# Fitting a nanobody to the helices of a histidine kinase

How do you cover a surface where greasy patches sit right beside charges? This site on a histidine kinase mixes alanine, leucine and phenylalanine with histidine, serine and several acidic residues, mostly on helices. A binder has to bury the nonpolar parts while leaving the polar groups a partner or access to water.

The target sequence: MSAETLAAHIRSLDAGELRSVVHYDGDDYDVVFKSNRVDEEFTDAEYEEVAKHLVLKGLDDGFEQPEFARFGHLDATVRWFHGVVAVQVPLDDWSGVIVSFDRDSITDTSALVEEILAFLEDGFHDGAESDGTAEEVAEEFAAEFEDSQ

The starting nanobody: EVQLVESGGGVVQPGGSLRLSCAASGFTVSSNYMYWYRQAAGIERELIASILPNGHITYVKSVKGRFTISRDNSENTMYLQMNSLRAEDTGLYYCAKLIDFNGKVKYLEVDELFYWGQGTLVTVSS

Predicted complex (target, then binder):
Amino acid sequence: MSAETLAAHIRSLDAGELRSVVHYDGDDYDVVFKSNRVDEEFTDAEYEEVAKHLVLKGLDDGFEQPEFARFGHLDATVRWFHGVVAVQVPLDDWSGVIVSFDRDSITDTSALVEEILAFLEDGFHDGAESDGTAEEVAEEFAAEFEDSQ
Amino acid sequence: EVQLVESGGGVVQPGGSLRLSCAASGFTVSSNYMYWYRQAAGIERELIASILPNGHITYVKSVKGRFTISRDNSENTMYLQMNSLRAEDTGLYYCAKLIDFNGKVKYLEVDELFYWGQGTLVTVSS
């Protein structure tokens, strides 16, 4: 599955006004989708800077912290700006997805987050794992899926 | 060539049941993102339910608990079991498959994201 597929699925749900979908992998990020309103508000260069800074904030969340080990895996972070809600889902230590919405358009943020998480359970990439850390996370995900299935 | 053929529509009284089928060719249903939409007269198509390759299913609130989406990999067919039908369920029912993307999603309208079947008509009337 790909970030383009996630963007299409979220748009099909009509669960809120989707602004953008960003996929990041280390230093690389791709703004997979931008709504017409985002295109009217930002040049491509300006929005790449927005995406870059959201990615930087999300990368810290991607690393396991020993202090939170008893909470389990961090599945998502939600950032509530006055006008925008950004949902960040780490896929591994260095990669993840950021999905943003117009804040006024969302009626149930928890349901939206759960939908994004459920969509991503099938694995984001076609099976290529980046490094040993990614492989450790993938093994934990497989164990969790077996328990929940 | 991707093809989707809906069947099973008909006229039914309120409270009745129907089972819709979506026979697919040119792709494998279980490996694709599959959807049911409906369209009442004068209204845009609305999502009803989805089933993902990993088996995750989503229903819109108006049908949750009454409709059941499923698939049969041996027949390469998706189904929609509709129970406790109401007058507002009347419409043309479409199955849809998400297209294969190659960097184009940002340039497409929602209707352009799918391959669509021809639709099957469901009429719920007393």

Every structure and binding effect described here is predicted by computer, not measured. Numbering is sequential along each chain, with no antibody scheme, and residues belong to the nanobody unless labelled as the target's.

All three binding loops take part at the start. CDR1 meets target Thr5, His9 and Phe119, while CDR2 lies along the helix carrying target Glu115 to Asp122. The long CDR3 covers target Glu4 to Ser12 and reaches a neighbouring strand. Each trial mutates the baseline, meaning the best design so far.

## Trial 1: Pro53His, Asn54Arg and His56Lys

Predicted affinity falls sharply with these CDR2 mutations. In the baseline, Asn54 hydrogen-bonds to the backbone of target Ala118, His56 rests against that alanine, and Pro53 grazes target Asp122. The variant has no reliable bound structure, so the cause could be the new side chains, the loss of proline's stiffness, or both.

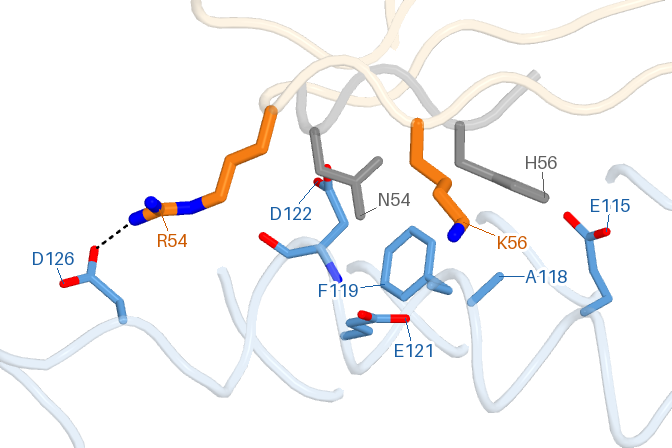
Asn54Arg and His56Lys near target Glu115, Ala118 and Asp122, with old side chains gray, new ones orange and target residues blue. Only one of the repeated predictions is pictured each time, with dashes for its possible hydrogen bonds; some don't hold up in repeat predictions, and the text doesn't count them.

## Trial 2: Asn54Ser, Asn102Asp and Glu112Asp

Computed binding goes down, and the model cannot place the variant with confidence. Asn102 only brushes target Glu4, and Glu112 has no stable contact. Serine may fall short of target Ala118, or Asp102 may repel target Glu4, but neither idea is tested alone.

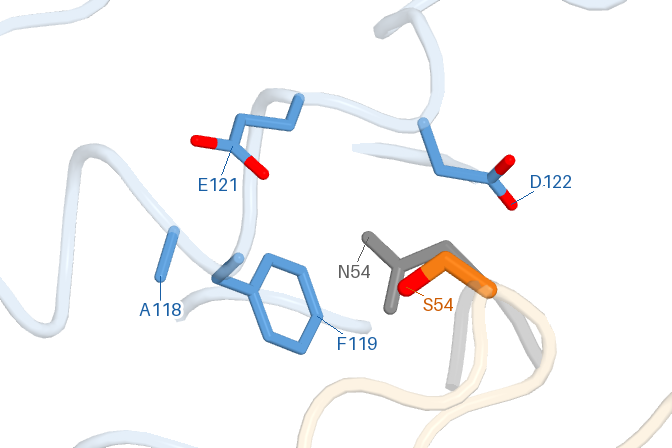
Asn54Ser, overlaid on the baseline pose, beside target Ala118 and Asp122.

## Trial 3: Tyr33Phe, Asn54Ser and Asn102Asp

By the model, this combination is much less likely to bind. Tyr33 in CDR1 lies against target Thr5 and Phe119, and phenylalanine keeps its ring without the hydroxyl. The steeper drop than in trial 2 casts suspicion on Tyr33Phe, though there is no dependable structure to show why.

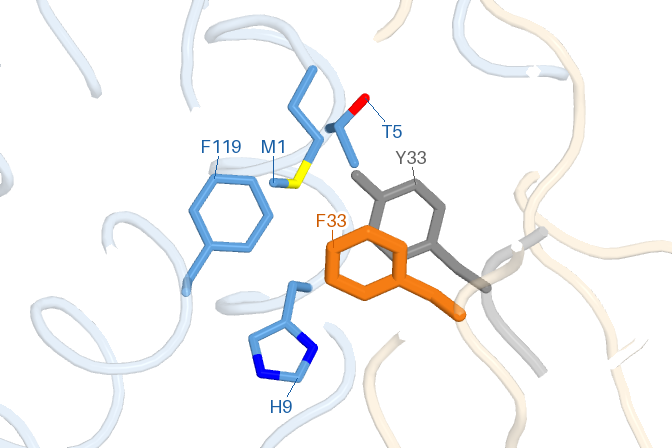
Tyr33Phe among target Met1, Thr5, His9 and Phe119.

## Trial 4: Tyr33Phe, Asn54Ser and Gly103Pro

The result is a large fall in predicted affinity, with no clear docking position. Gly103 in CDR3 had a backbone hydrogen bond to target Glu4, which proline could disturb. However, the other two mutations also appear in trial 3 and may be enough to explain the loss.

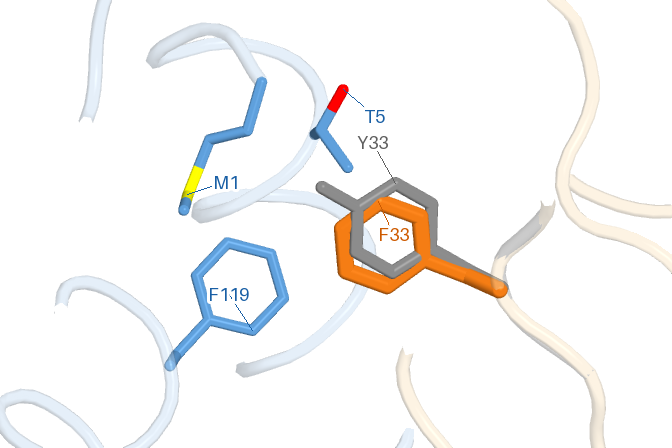
Tyr33Phe, overlaid on the baseline pose, with target Met1, Thr5 and Phe119.

## Trial 5: Pro53Gly

This single mutation sends computed binding far down. Pro53 hardly meets target Asp122, so lost contact is a poor explanation, and the variant's placement is uncertain. Proline restricts the backbone while glycine frees it, which suggests that Pro53 holds CDR2 in a useful shape.

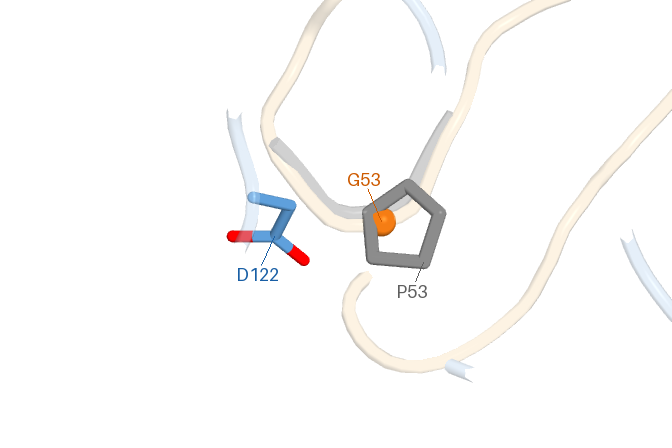
Pro53Gly, overlaid on the baseline pose, near target Asp122.

## Trial 6: Phe114His

Predicted affinity rises, and His114 joins the baseline. Phenylalanine at this CDR3 position sat against target Ser12 with no good partner for its hydroxyl. Histidine keeps a flat ring there and adds a hydrogen bond, the likely source of the gain.

Contacts shift elsewhere too. Lys106 gains a salt bridge to target Asp39, Tyr33 reaches target Met1, and Val105 meets target Phe33, while Phe101, Gly103 and Lys104 loosen their hold on target Glu4.

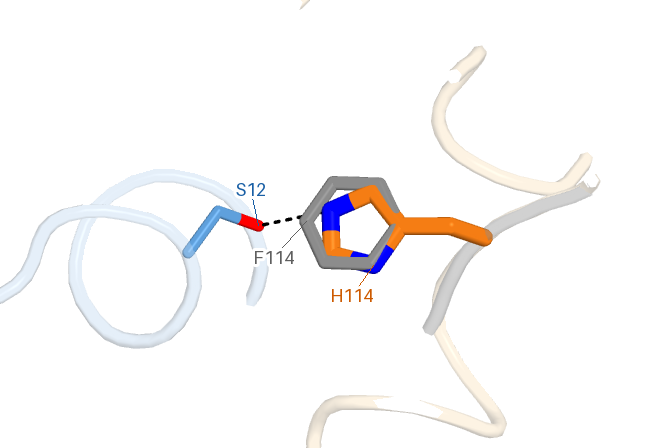
Phe114His beside target Ser12, with the old binder overlaid on the new pose.

## Trial 7: Leu98Phe, Phe101Pro and Lys106His

Against the new baseline, computed binding drops steeply. Leu98 and Phe101 covered target Ala8, and Lys106 paired with target Asp39. No trustworthy pose emerges, but a bulkier residue at 98, a constrained backbone at 101 and a mostly neutral one at 106 could each unsettle CDR3.

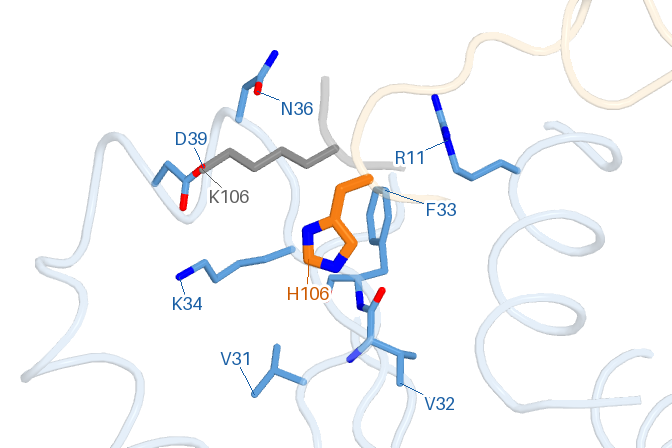
Lys106His near target Phe33, Lys34 and Asp39.

## Trial 8: Leu98Phe, Val110Tyr and Leu113Trp

With three aromatic replacements, the nanobody is far less likely to bind, by the model. The original side chains fit against target Ala8 and Arg11. Large rings may not fit so close to the helix, although crowding remains a guess without a reliable structure.

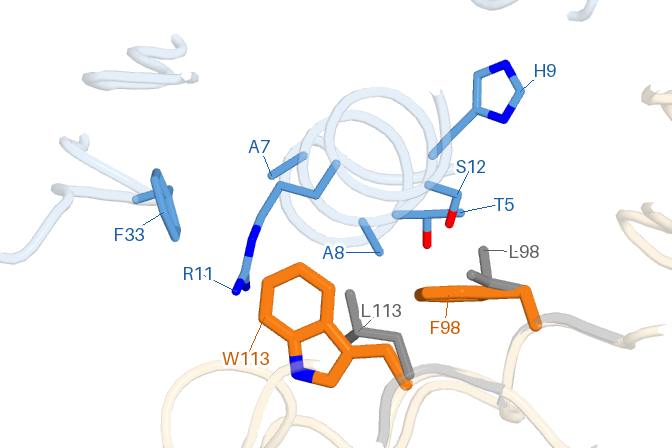
Leu113Trp and Leu98Phe, overlaid on the baseline pose, around target Ala8, Arg11 and Ser12.

## Trial 9: Ser30Arg, Ser50Thr and Val110Gln

Predicted affinity holds about level, so the baseline stays. Arg30 finds no lasting partner, and Thr50 only skims the target. Gln110 keeps valine's contact with target Arg11 and adds a hydrogen bond to its backbone. Tyr33 also bonds to target Asp122, but the Lys106 salt bridge disappears, so gains and losses may cancel.

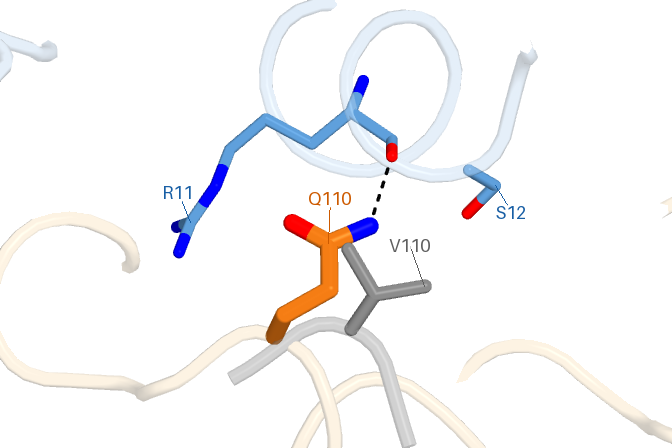
Val110Gln beside target Arg11 and Ser12.

## Trial 10: Asn54His, Gly103His and His114Tyr

Computed binding goes down a long way, leaving no convincing pose. The mutations replace the hydrogen-bond partners of target Ala118 and Ser12 and add bulk near target Glu4. Tyrosine may be too long to serve the serine as histidine does, but its share of the loss is unknown.

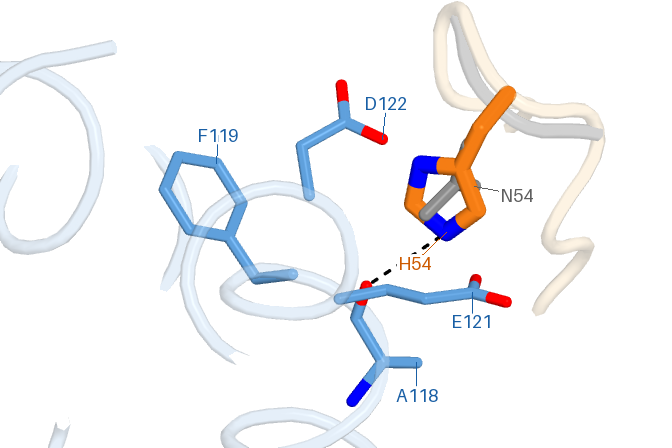
Asn54His near target Ala118, Glu121 and Asp122.

## Trial 11: Thr58Asn

The model finds binding about as likely as before, and Thr58 is retained. Asparagine still lies against target Glu115 but loses threonine's hydrogen bond, while Val105 slips off target Phe33. That CDR2 bond seems to be worth little, perhaps because water can replace it.

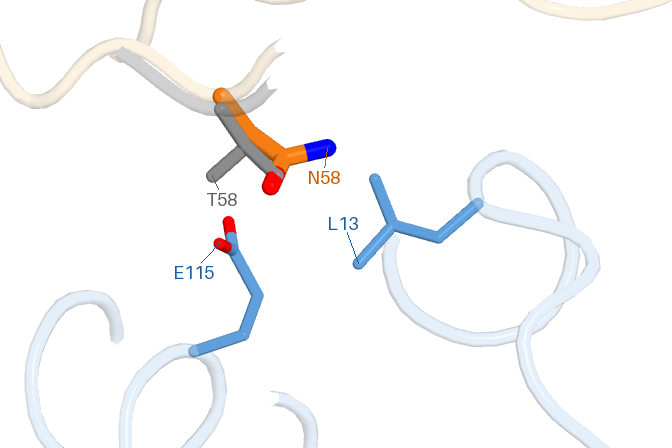
Thr58Asn with target Leu13 and Glu115.

## Trial 12: Asn54Lys, Val105Phe and Lys106Leu

There is little change in predicted affinity, and none of these is kept. Lys54 trades the bond to target Ala118 for one from its own backbone to target Asp122. Phe105 loses valine's close packing and backbone bond to target Arg11, while Leu106 stays on target Phe33 without a salt bridge. The lost contacts appear dispensable, or else compensated.

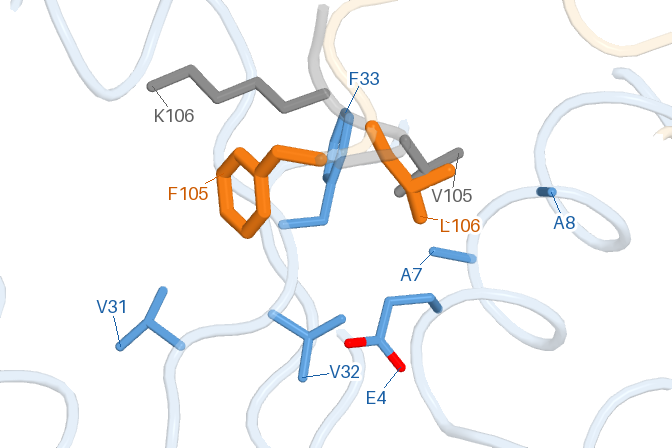
Val105Phe and Lys106Leu near target Val32 and Phe33, with the old binder overlaid on the new pose.

## Trial 13: Asn54Ile, Leu98Asn and Leu108Asp

Predicted affinity plunges, and the bound arrangement is uncertain. Isoleucine's side chain cannot hydrogen-bond to target Ala118, and Asn98 would put a polar amide against the methyl of target Ala8. Leu108 held target Arg11 through its backbone, so that contact says little about aspartate there.

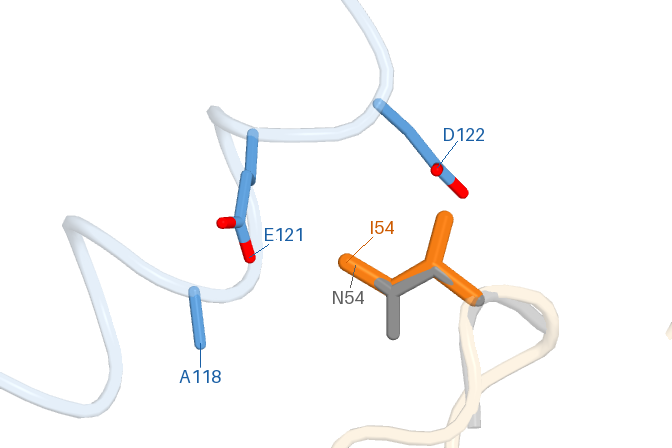
Asn54Ile, overlaid on the baseline pose, near target Ala118, Glu121 and Asp122.

## Trial 14: Lys104Asn, Leu108Asn and His114Ser

This variant is less likely to bind, by the model. Asn108 preserves the backbone bond to target Arg11, and position 104 remains peripheral. The short Ser114, however, scarcely reaches target Ser12 and loses the hydrogen bond, a plausible cause. Val110 also leaves target Arg11, and Lys106 approaches the like charge of target Lys34.

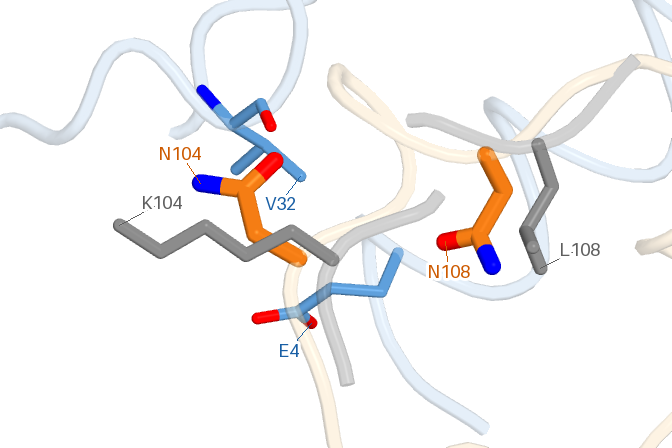
Leu108Asn and Lys104Asn with target Glu4 and Val32.

## Trial 15: Gly103Pro

Computed binding is essentially unchanged, and glycine stays. Either residue only grazes target Glu4. Nearby, Phe101 moves from target Thr5 and Ala8 to target Ser2 and Glu4. This turn seems adaptable, hinting that proline was not the main problem in trial 4, though the baseline differs.

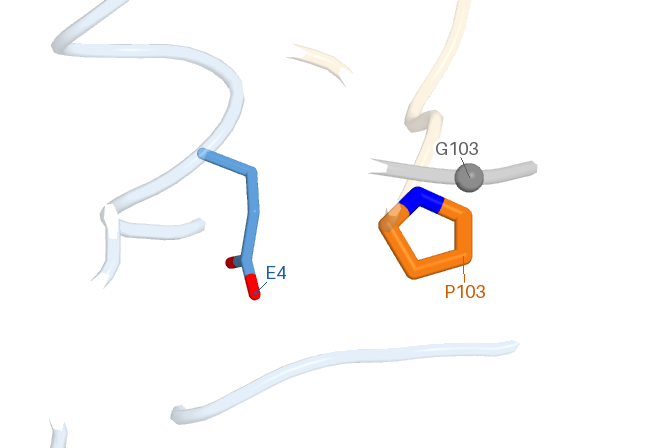
Gly103Pro near target Glu4, with the old binder overlaid on the new pose.

## Trial 16: Leu52Trp

Tryptophan brings a steep fall in predicted affinity. In this baseline, Leu52 of CDR2 sits against target His9, near where the two helices adjoin. The much larger indole probably cannot fit there, though the model offers no firm pose to confirm a clash.

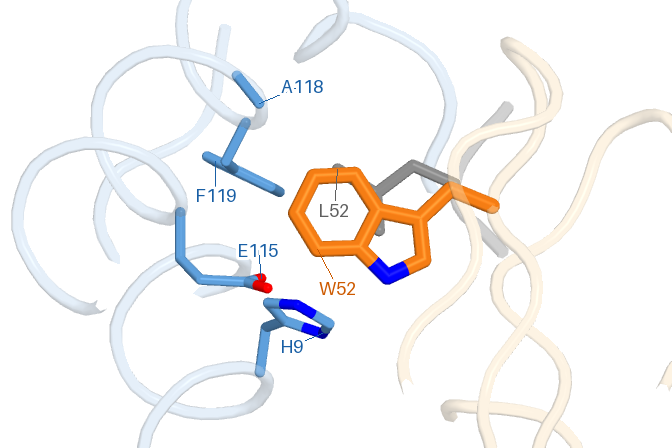
Leu52Trp among target His9, Glu115, Ala118 and Phe119.

## Trial 17: Tyr33Leu, Asn54Arg and Glu109Asp

Computed binding goes up, and all three mutations enter the baseline. Leu33 keeps tyrosine's contacts with target Met1, Thr5 and Phe119 and adds target His9. Arg54 gives up target Ala118 but hydrogen-bonds to the backbone of target Asp122 and His125, a reach that suits its long side chain. Asp109, like glutamate, is marginal.

Gly103 and Lys104 also regain their backbone bonds to target Glu4, while His114 packs less closely on target Ser12. No mutation can take sole credit, but Arg54, also present in trial 1, is evidently acceptable in this setting.

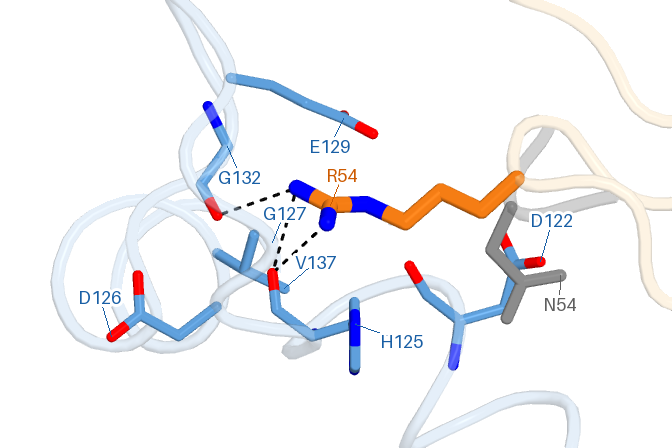
Asn54Arg near target Asp122, His125 and Asp126, with the old binder overlaid on the new pose.

## Trial 18: Phe101Val, Asn102Asp and Val105Asn

Predicted affinity rises, and the trio is carried forward. Val101 touches target Thr5 as well as Glu4 and Ala8, Asp102 stays at the fringe, and Asn105 lets go of the target.

CDR3 appears to settle differently. The Gly103 and Lys104 bonds vanish, while Lys106 leaves target Phe33, meets target Glu4 and hydrogen-bonds to target Arg11 and Val32. The gain may come from this rearrangement as a whole.

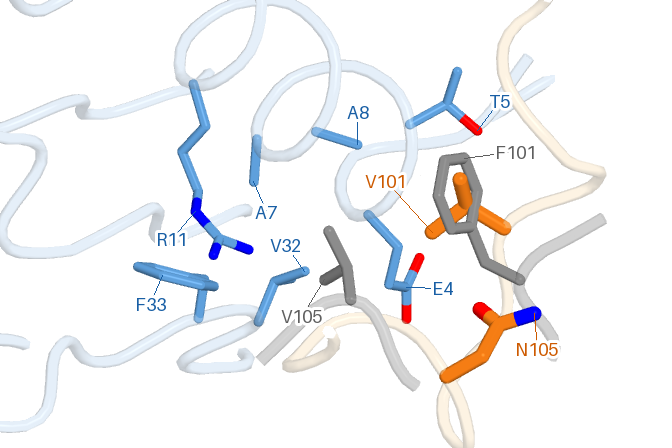
Phe101Val and Val105Asn near target Glu4, Thr5, Ala8 and Arg11.

## What this target wants from a binder

The best design comes from trial 18 and carries Tyr33Leu, Asn54Arg, Phe101Val, Asn102Asp, Val105Asn, Glu109Asp and Phe114His. Its predicted affinity is far above the starting design's, and its interface is modelled with confidence.

Its sequence: EVQLVESGGGVVQPGGSLRLSCAASGFTVSSNLMYWYRQAAGIERELIASILPRGHITYVKSVKGRFTISRDNSENTMYLQMNSLRAEDTGLYYCAKLIDVDGKNKYLDVDELHYWGQGTLVTVSS

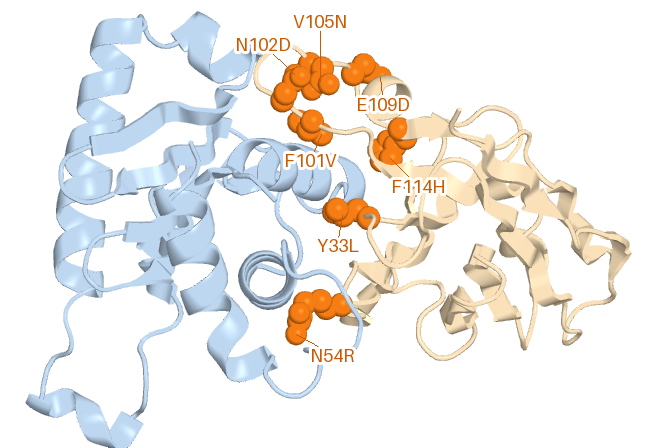
The final complex, with the target pale blue, the nanobody pale orange and the mutated side chains as orange spheres.

Over the helices, the predictions favor medium-sized aliphatic side chains: Leu33 and Leu52 around target His9, and Leu98, Val101 and Leu113 around target Ala8. Much of that evidence comes from combined mutations.

They also favor polar partners with suitable reach. His114 at target Ser12 is the only gain traced to a single mutation. Arg54 lies against target Asp122, His56 and Thr58 bond to target Glu115, and the untested Tyr35 bonds to target His9. The backbone at positions 106 and 108 holds target Arg11.

The clearest things to avoid are glycine in place of Pro53 and tryptophan at 52. Less directly, the predictions argue against added aromatic bulk around target Ala8 and against replacing His114. Overall, they favor a CDR2 that keeps its shape, compact nonpolar packing and a well-placed partner for the target's serine.